# Nanobody replacements against a bacterial RNA polymerase sigma factor

Target, bacterial RNA polymerase sigma factor: MSQINDIALVAQVVAFKNTRAFDTLVKKYQSPIRRFFLHQTLGDTELSDDLAQETFIKAYTNLASFKNLSSFSTWLYRIAYNIFYDYIRSKKETSGLETWEIDAVYQTEQRQVGEHMDIYRGLSQLKEVERTCITLFFMEDLPIEKIAVITGMPAGTIKSHLSRGKTKLTTFLKQNGYDGKR

Starting nanobody, numbered sequentially: QVQLQESGGGLVQAGGSLKLSCTASGLNPISSDLGWFRQIARKKREFVASISWDGETINYLDSVKGRFIISRDDAKNTLYLQMNSLKPEDTAVYYCAAKVHRWRGGEVRPRYYWGQGTQVTVSS

A model of the two together, with the target as the first chain:
Amino acid sequence: MSQINDIALVAQVVAFKNTRAFDTLVKKYQSPIRRFFLHQTLGDTELSDDLAQETFIKAYTNLASFKNLSSFSTWLYRIAYNIFYDYIRSKKETSGLETWEIDAVYQTEQRQVGEHMDIYRGLSQLKEVERTCITLFFMEDLPIEKIAVITGMPAGTIKSHLSRGKTKLTTFLKQNGYDGKR
Amino acid sequence: QVQLQESGGGLVQAGGSLKLSCTASGLNPISSDLGWFRQIARKKREFVASISWDGETINYLDSVKGRFIISRDDAKNTLYLQMNSLKPEDTAVYYCAAKVHRWRGGEVRPRYYWGQGTQVTVSS
Repeated sequence: MSQINDIALVAQVVAFKNTRAFDTLVKKYQSPIRRFFLHQTLGDTELSDDLAQETFIKAYTNLASFKNLSSFSTWLYRIAYNIFYDYIRSKKETSGLETWEIDAVYQTEQRQVGEHMDIYRGLSQLKEVERTCITLFFMEDLPIEKIAVITGMPAGTIKSHLSRGKTKLTTFLKQNGYDGKR
Repeated sequence: QVQLQESGGGLVQAGGSLKLSCTASGLNPISSDLGWFRQIARKKREFVASISWDGETINYLDSVKGRFIISRDDAKNTLYLQMNSLKPEDTAVYYCAAKVHRWRGGEVRPRYYWGQGTQVTVSS
């Protein structure tokens, strides 16, 4: 769906409270946003679905502030990027000694991680910023200019992450007998 | 199905060394802080060591600092505890633990998993 169709749908949501127009935007973008998070979380479907849901909640609640300075898709990916790095930052804040809860010792809940794909093993070799750039450029087909808007990184920094990430990924795939999975 | 399985416990003489391992199945290492706890008979389970998901935050109980070394190998999904200069007061059941960072309601919410424990006995 073109950027012009997205602009019309946003206008229907903002001006007329047309919730069906927002559902159309969700249907269009839920797969690529979920895929973005699956690559970042190395296939953790529960975490990826929760992060994707938060992305669309924030998109809806902040939709009136979308000023068409970028495409809707670029604006949405920026929200997704920011939420993932909020998750990263919050994990650092909860990794201190005092954050281990003694009462949690008695929790019995268990969850399965989905089947590991070879691509997730390859992506695990990358630093988080390299994985982000690889995902946006090679898997989502975004040009470097849009990645710079999404992430706030200069183009040269993005190119450096892509080069390092691509080298690590291709080295991993060759060492493990794969023939160029993306 | 999340499972944590400790190994490497046993009997060792004071001053000796022992290396504990914990293999994790069903855990995503990029979302998991890992730690070791121990329980001395008739006492509360106490913290021994932890290592964050990115490996950048490491904490130790003061009484083991300098003697114990925690590490993780995410490729093997395995946590280690190298225990050196062991003392009889280190005798305990040692538990592997995972703090899995989830996301709910706009914030990180941890979920905890525990192994079955492995006995370490240090004789004088």

Nothing was measured experimentally; all structures and binding effects are computational predictions.

## Arg111His+Tyr112Trp

In the binder's CDR3, Arg111 formed salt bridges with target Glu46 and Glu109, while Tyr112 hydrogen-bonded to the backbone of target Thr99 and Glu101. The mutant was expected to weaken the complex and was dropped. His111 hydrogen-bonded to Glu109, and Trp112 packed around target Trp100 and Ala104. Losing the salt bridges and backbone bonds may have outweighed that packing.

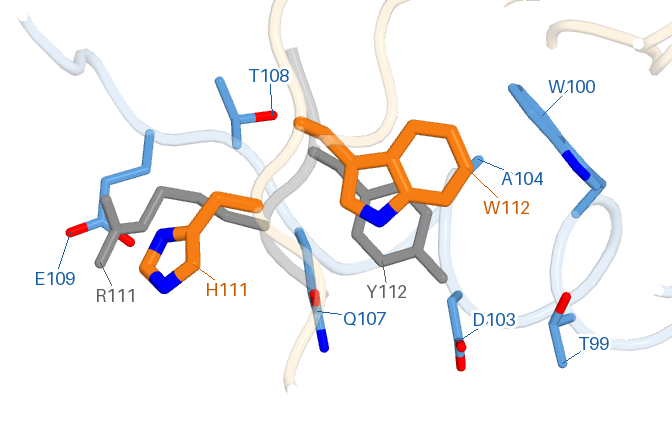
Arg111His+Tyr112Trp near target Trp100, Ala104 and Glu109, with old side chains gray, new ones orange and target residues blue. Each close-up shows one of several predicted models, with close polar atoms joined by dashes; the discussion ignores those that don't recur across predictions.

## Leu27Val+Gly106Lys

Leu27 in CDR1 grazed target Val113, and Gly106 in CDR3 grazed target Glu54. After these replacements, predicted affinity fell below the baseline, which was kept. Val27 had no lasting contact, and Lys106 lay against Glu54 without forming a salt bridge. The contacts did not explain the loss.

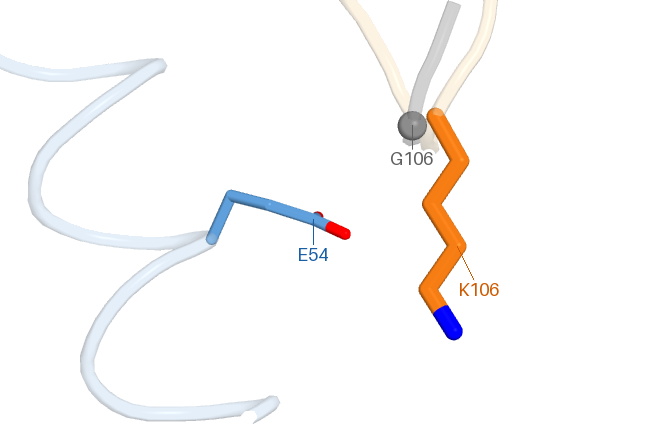
Gly106Lys beside target Glu54.

## Leu27Ile

This mutant changed only Leu27, at its faint contact with target Val113. Predicted binding was essentially unaffected, so leucine stayed. Ile27 brushed target Arg111 instead, suggesting a peripheral position.

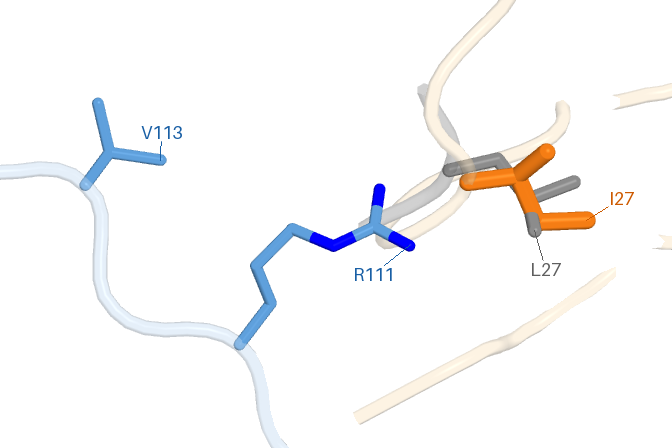
Leu27Ile with target Arg111 and Val113.

## Ser31Tyr+Ala98Val

Ser31 in CDR1 lightly touched target Asp44, Tyr87 and Lys91; Ala98 in CDR3 skimmed target Trp100. The pair probably left the binder binding less tightly and was discarded. No reliable pose emerged, so crowding by either larger side chain remained a guess.

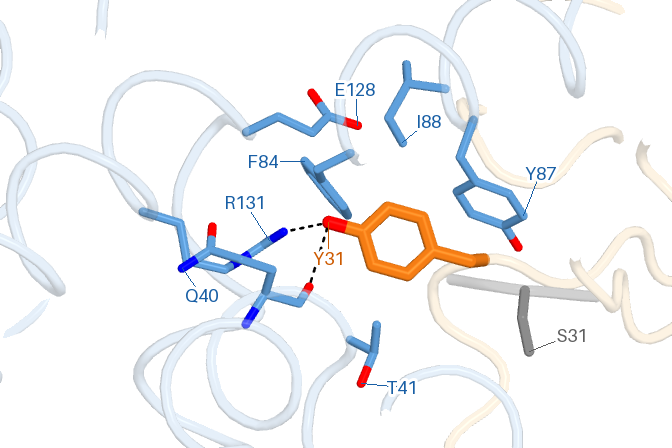
Ser31Tyr with target Thr41, Phe84, Tyr87 and Ile88.

## Asp33Arg+Tyr113Ala

Asp33 in CDR1 hydrogen-bonded to target Ser95 and packed against target Trp100. Tyr113 in CDR3 only grazed target Glu109 and Gln110. With these replacements, predicted affinity dropped steeply, and the baseline stood. The complex could not be modelled with confidence. Reversing a charge near target Lys91 was a plausible cause, though removing the tyrosine ring could also have mattered.

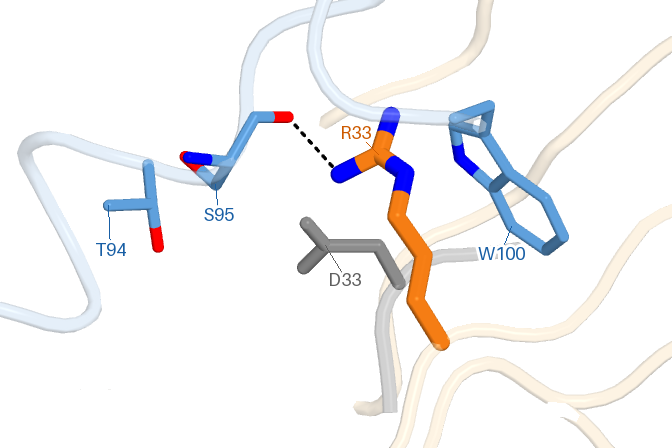
Asp33Arg with target Thr94, Ser95 and Trp100.

## Ile30Tyr+Asp54Arg

Ile30 in CDR1 rested on target Thr41 and Leu42, with a backbone hydrogen bond to target Lys91. Asp54 in CDR2 formed a salt bridge with target Lys92. Applied to the baseline, the pair favored binding in the prediction and was carried forward.

Tyr30 spread across target Leu42, Tyr120, Arg121 and Ser124. Arg54 hydrogen-bonded to the backbone of target Ser124 and Leu126, despite the like charge of target Arg131 nearby. Binder Ser31 also gained a hydrogen bond to target Asp44. Together, the longer side chains seemed to engage a new patch that more than repaid the lost salt bridge.

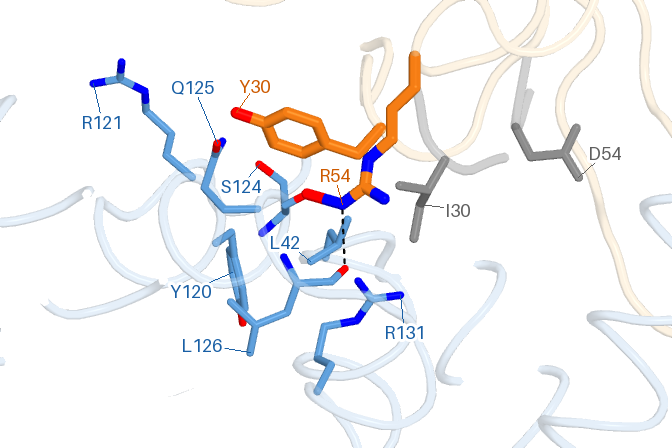
Ile30Tyr+Asp54Arg with target Leu42, Tyr120, Ser124, Leu126 and Arg131.

## Ser31Thr+Trp103Tyr+Tyr112His

Binder Ser31 now bonded to target Asp44. Trp103 in CDR3 packed against target Leu51, Glu54, Asp86, Tyr87 and Ser90, and Tyr112 bonded to the backbone of target Thr99. This mutant was expected to strengthen the complex and became the baseline.

Thr31 kept the Asp44 bond and added packing on target Thr41. Tyr103 retained Leu51, Glu54 and Tyr87, while His112 bonded to the backbone of target Glu101. Binder Gly105 gained a backbone hydrogen bond to Glu54. Smaller rings may have let CDR3 settle better, but no replacement could be credited alone.

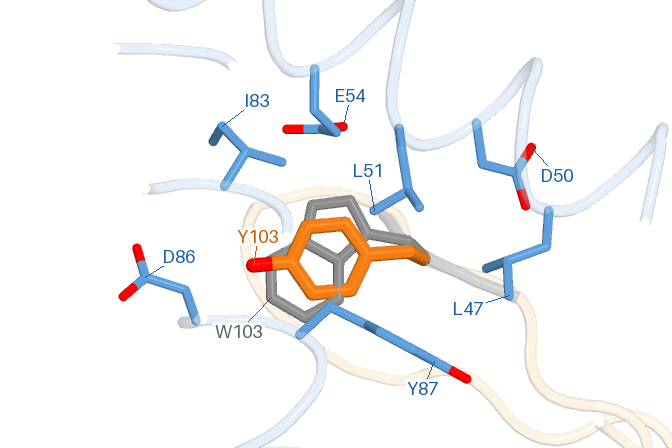
Trp103Tyr with target Asp50, Leu51, Glu54 and Tyr87.

## His101Pro

His101 in CDR3 packed against target Tyr87 and Lys91. After its replacement, the binder showed a predicted gain in affinity, and proline was adopted. Pro101 kept the same partners, and binder Asp33 gained a salt bridge with Lys91. Proline restricts the backbone, so it may have steadied the loop while leaving room for that charge pair.

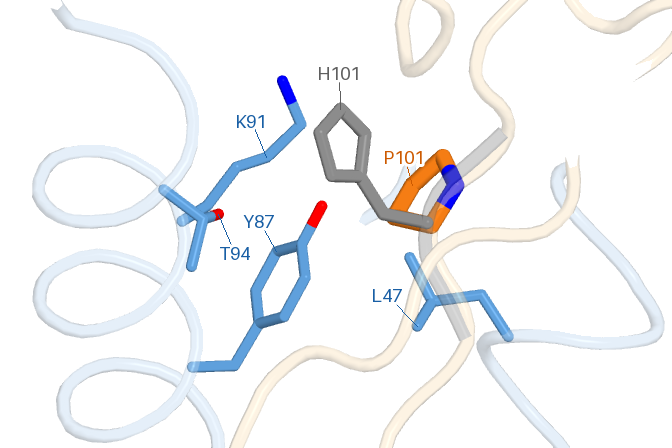
His101Pro with target Tyr87 and Lys91.

## Tyr30Glu

Binder Tyr30 lay against target Leu42 and Ser124. Predicted binding suffered with glutamate, so tyrosine stayed. Glu30 touched only Leu42. Binder Trp53 lost Leu42, and binder Arg54 traded its Ser124 backbone bond for a salt bridge with target Glu128. A charged, flexible side chain apparently covered this patch less well than a ring.

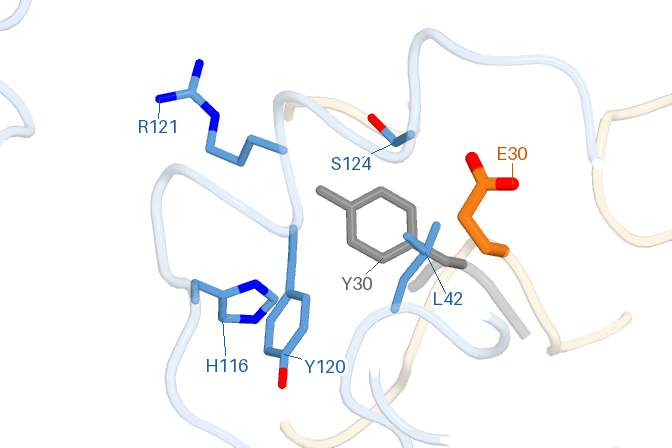
Tyr30Glu with target Leu42, Tyr120 and Ser124.

## Pro110Tyr

Pro110 in CDR3 had no persistent target contact. Tyrosine probably left binding about as tight and was not adopted. Tyr110 hydrogen-bonded to target Thr94 and packed on target Thr99, but binder Lys99 lost its bond to the Thr94 backbone. The changes may have cancelled.

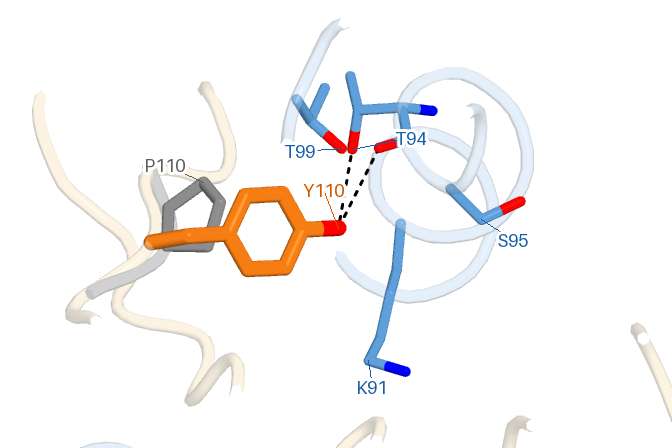
Pro110Tyr with target Thr94 and Thr99.

## Gly26Tyr+Thr31Asn+Lys99Phe

Gly26 in CDR1 skimmed target Arg111 and Val113, and Thr31 bonded to target Asp44. Lys99 in CDR3 bonded to the backbone of target Thr94 and packed on target Trp100. With these replacements, modelled affinity slipped, and the mutant was set aside.

Tyr26 made little contact. Asn31 exchanged Asp44 for target Thr41, Leu47 and Lys91, while Phe99 kept only the Trp100 packing. Giving up the Asp44 and Thr94 hydrogen bonds may have contributed.

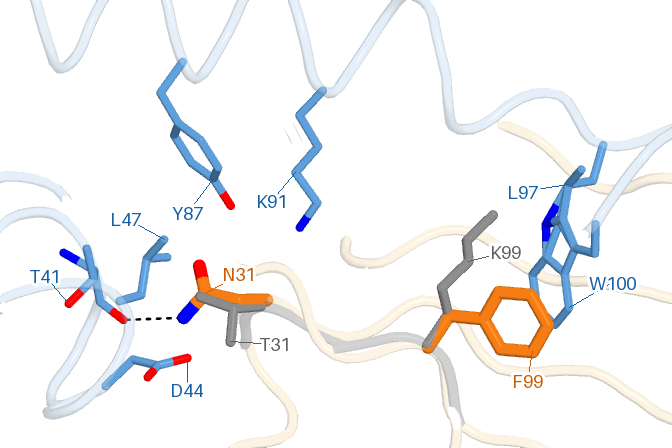
Thr31Asn+Lys99Phe with target Thr41, Asp44, Lys91 and Trp100.

## Ser50Arg+Arg102Leu

Ser50 in CDR2 packed on target Trp100, and Arg102 in CDR3 formed salt bridges with target Glu46 and Asp50. The pair was predicted to disfavor binding strongly and was dropped. Both new residues made only glancing contact, and binder Asp33 lost its salt bridge to target Lys91. Leucine could not pair with the acidic patch, and arginine may have been too bulky beside Trp100. Their shares were not separated.

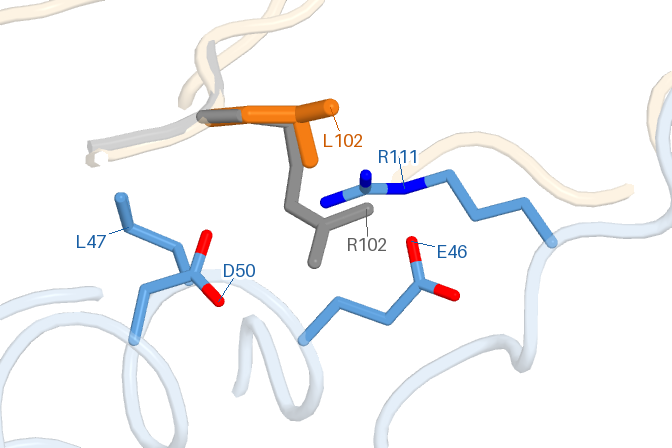
Arg102Leu with target Glu46, Leu47 and Asp50.

## Asn28His+Ala97Trp

Asn28 in CDR1 hydrogen-bonded to the backbone of target Leu42, and Ala97 in CDR3 packed on target Trp100. The mutant was expected to weaken the complex, so the baseline held. His28 preserved the bond, but Trp97 made no sustained contact, and binder Ser50 and Lys99 stopped packing on Trp100. This suggested, without isolating it, that the large ring disturbed the space for the target's tryptophan.

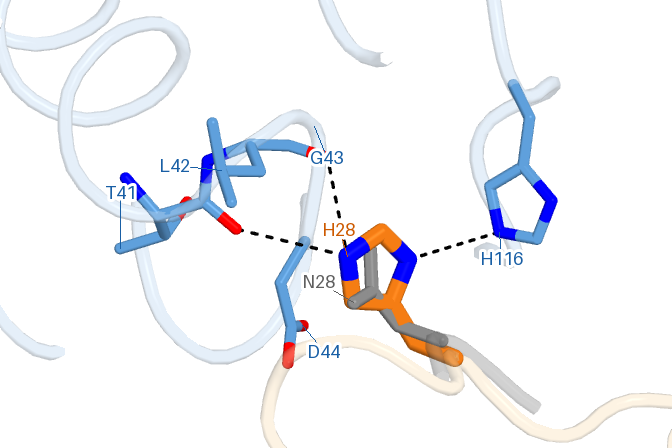
Asn28His with target Leu42, Gly43 and Asp44.

## Tyr30Phe+Tyr113Phe

Binder Tyr30 packed on target Leu42 and Ser124, and binder Tyr113 on target Glu109 and Arg111. After both hydroxyls were removed, predicted affinity was about level with the baseline, which was retained. Phe30 kept both partners, and Phe113 kept Glu109. Given the Tyr30Glu result, the ring seemed to be what counted at position 30.

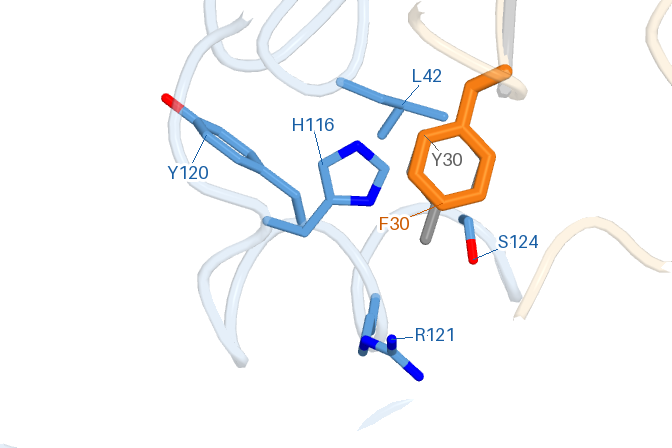
Tyr30Phe with target Leu42, Tyr120 and Ser124.

## Tyr113Phe

Here only Tyr113, against target Glu109 and Arg111, was replaced. Computed binding was largely unaffected, and tyrosine stayed. Phe113 shifted to target Tyr106 and Gln107, suggesting that neither the hydroxyl nor the exact partners mattered much.

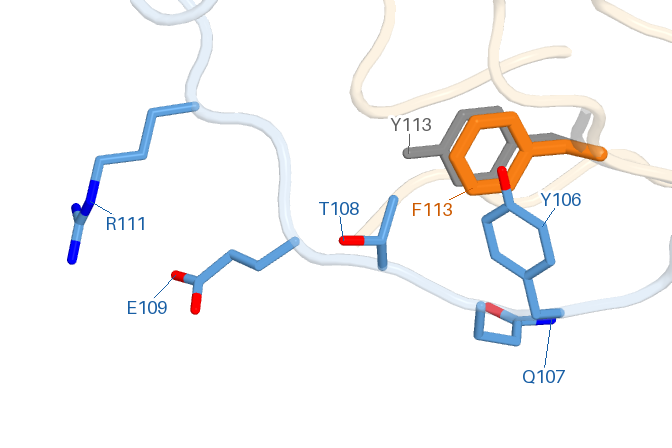
Tyr113Phe with target Tyr106, Gln107, Glu109 and Arg111.

## Glu107His

Glu107 in CDR3 only brushed target Ser90. Histidine probably left the binder binding about as tightly and was not kept. His107 was equally marginal, so the charge here appeared unimportant.

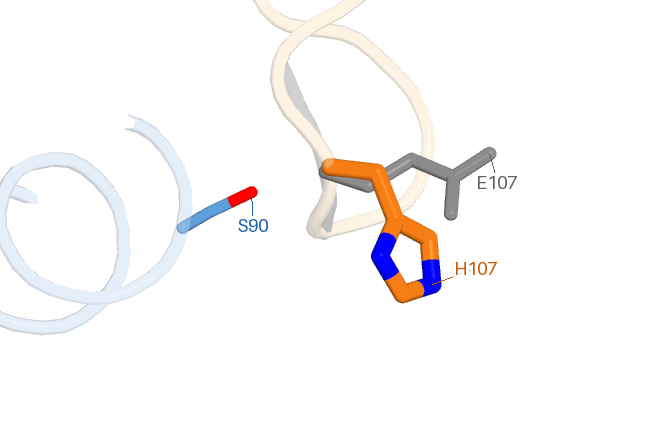
Glu107His beside target Ser90.

## Gly35Ala

Gly35 in CDR1 grazed target Trp100. With alanine, predicted affinity was roughly preserved, and the baseline remained. The added methyl packed on Trp100, perhaps offset by binder Trp53 losing target Leu42 and binder Arg54 losing its bond to target Ser124.

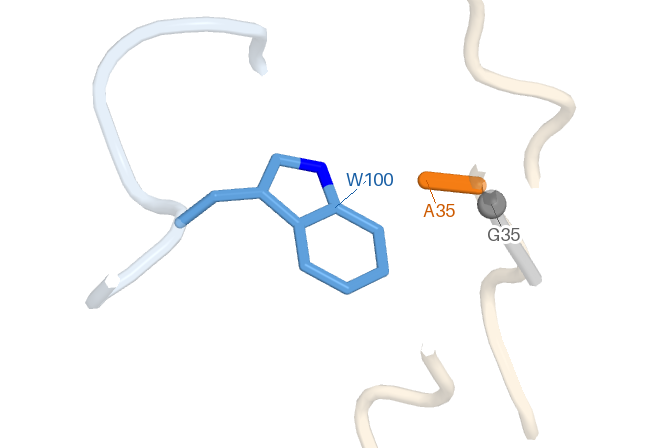
Gly35Ala beside target Trp100.

## The resulting design

The best design combined Ile30Tyr+Ser31Thr+Asp54Arg+His101Pro+Trp103Tyr+Tyr112His. It was predicted to bind far better than the start, with a confidently modelled interface.

Final sequence: QVQLQESGGGLVQAGGSLKLSCTASGLNPYTSDLGWFRQIARKKREFVASISWRGETINYLDSVKGRFIISRDDAKNTLYLQMNSLKPEDTAVYYCAAKVPRYRGGEVRPRHYWGQGTQVTVSS

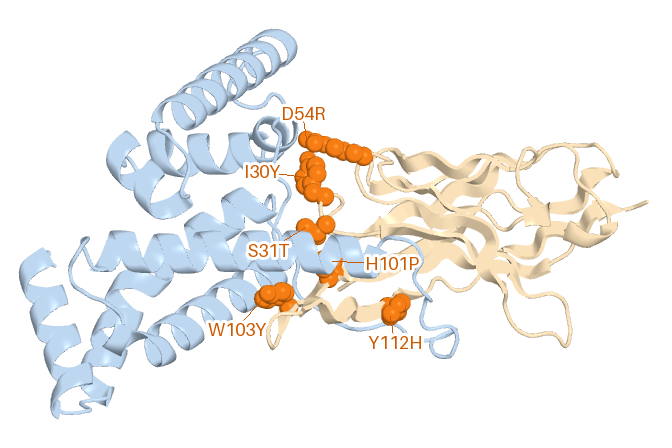
The final complex, with the target pale blue, the binder pale orange and side chains differing from the start as orange spheres.

## What this target wants

The predictions favored an aromatic ring at binder position 30, tyrosine or phenylalanine, against target Leu42 and Ser124. Around it, binder Asn28 and Arg54 bonded to the target's backbone, and the small, polar Thr31 bonded to target Asp44.

They also favored matched charges: binder Arg102 with target Glu46 and Asp50, binder Arg111 with target Glu109, and binder Asp33 with target Lys91. Binder Pro101, the only improvement isolated by itself, joined Tyr103 and Val108 against target Tyr87.

Target Trp100 was best accommodated by small residues at binder positions 35, 50 and 97, with binder Phe37, Lys99 and His112 packing around it. Lys99 and His112 also hydrogen-bonded to the target's backbone.

The predictions argued against glutamate at binder position 30. Less directly, since these came from combined replacements, they argued against bulk at 50 or 97 and against removing the charges at 33, 102 or 111. Extra contacts alone, as at 35 and 110, brought no predicted gain.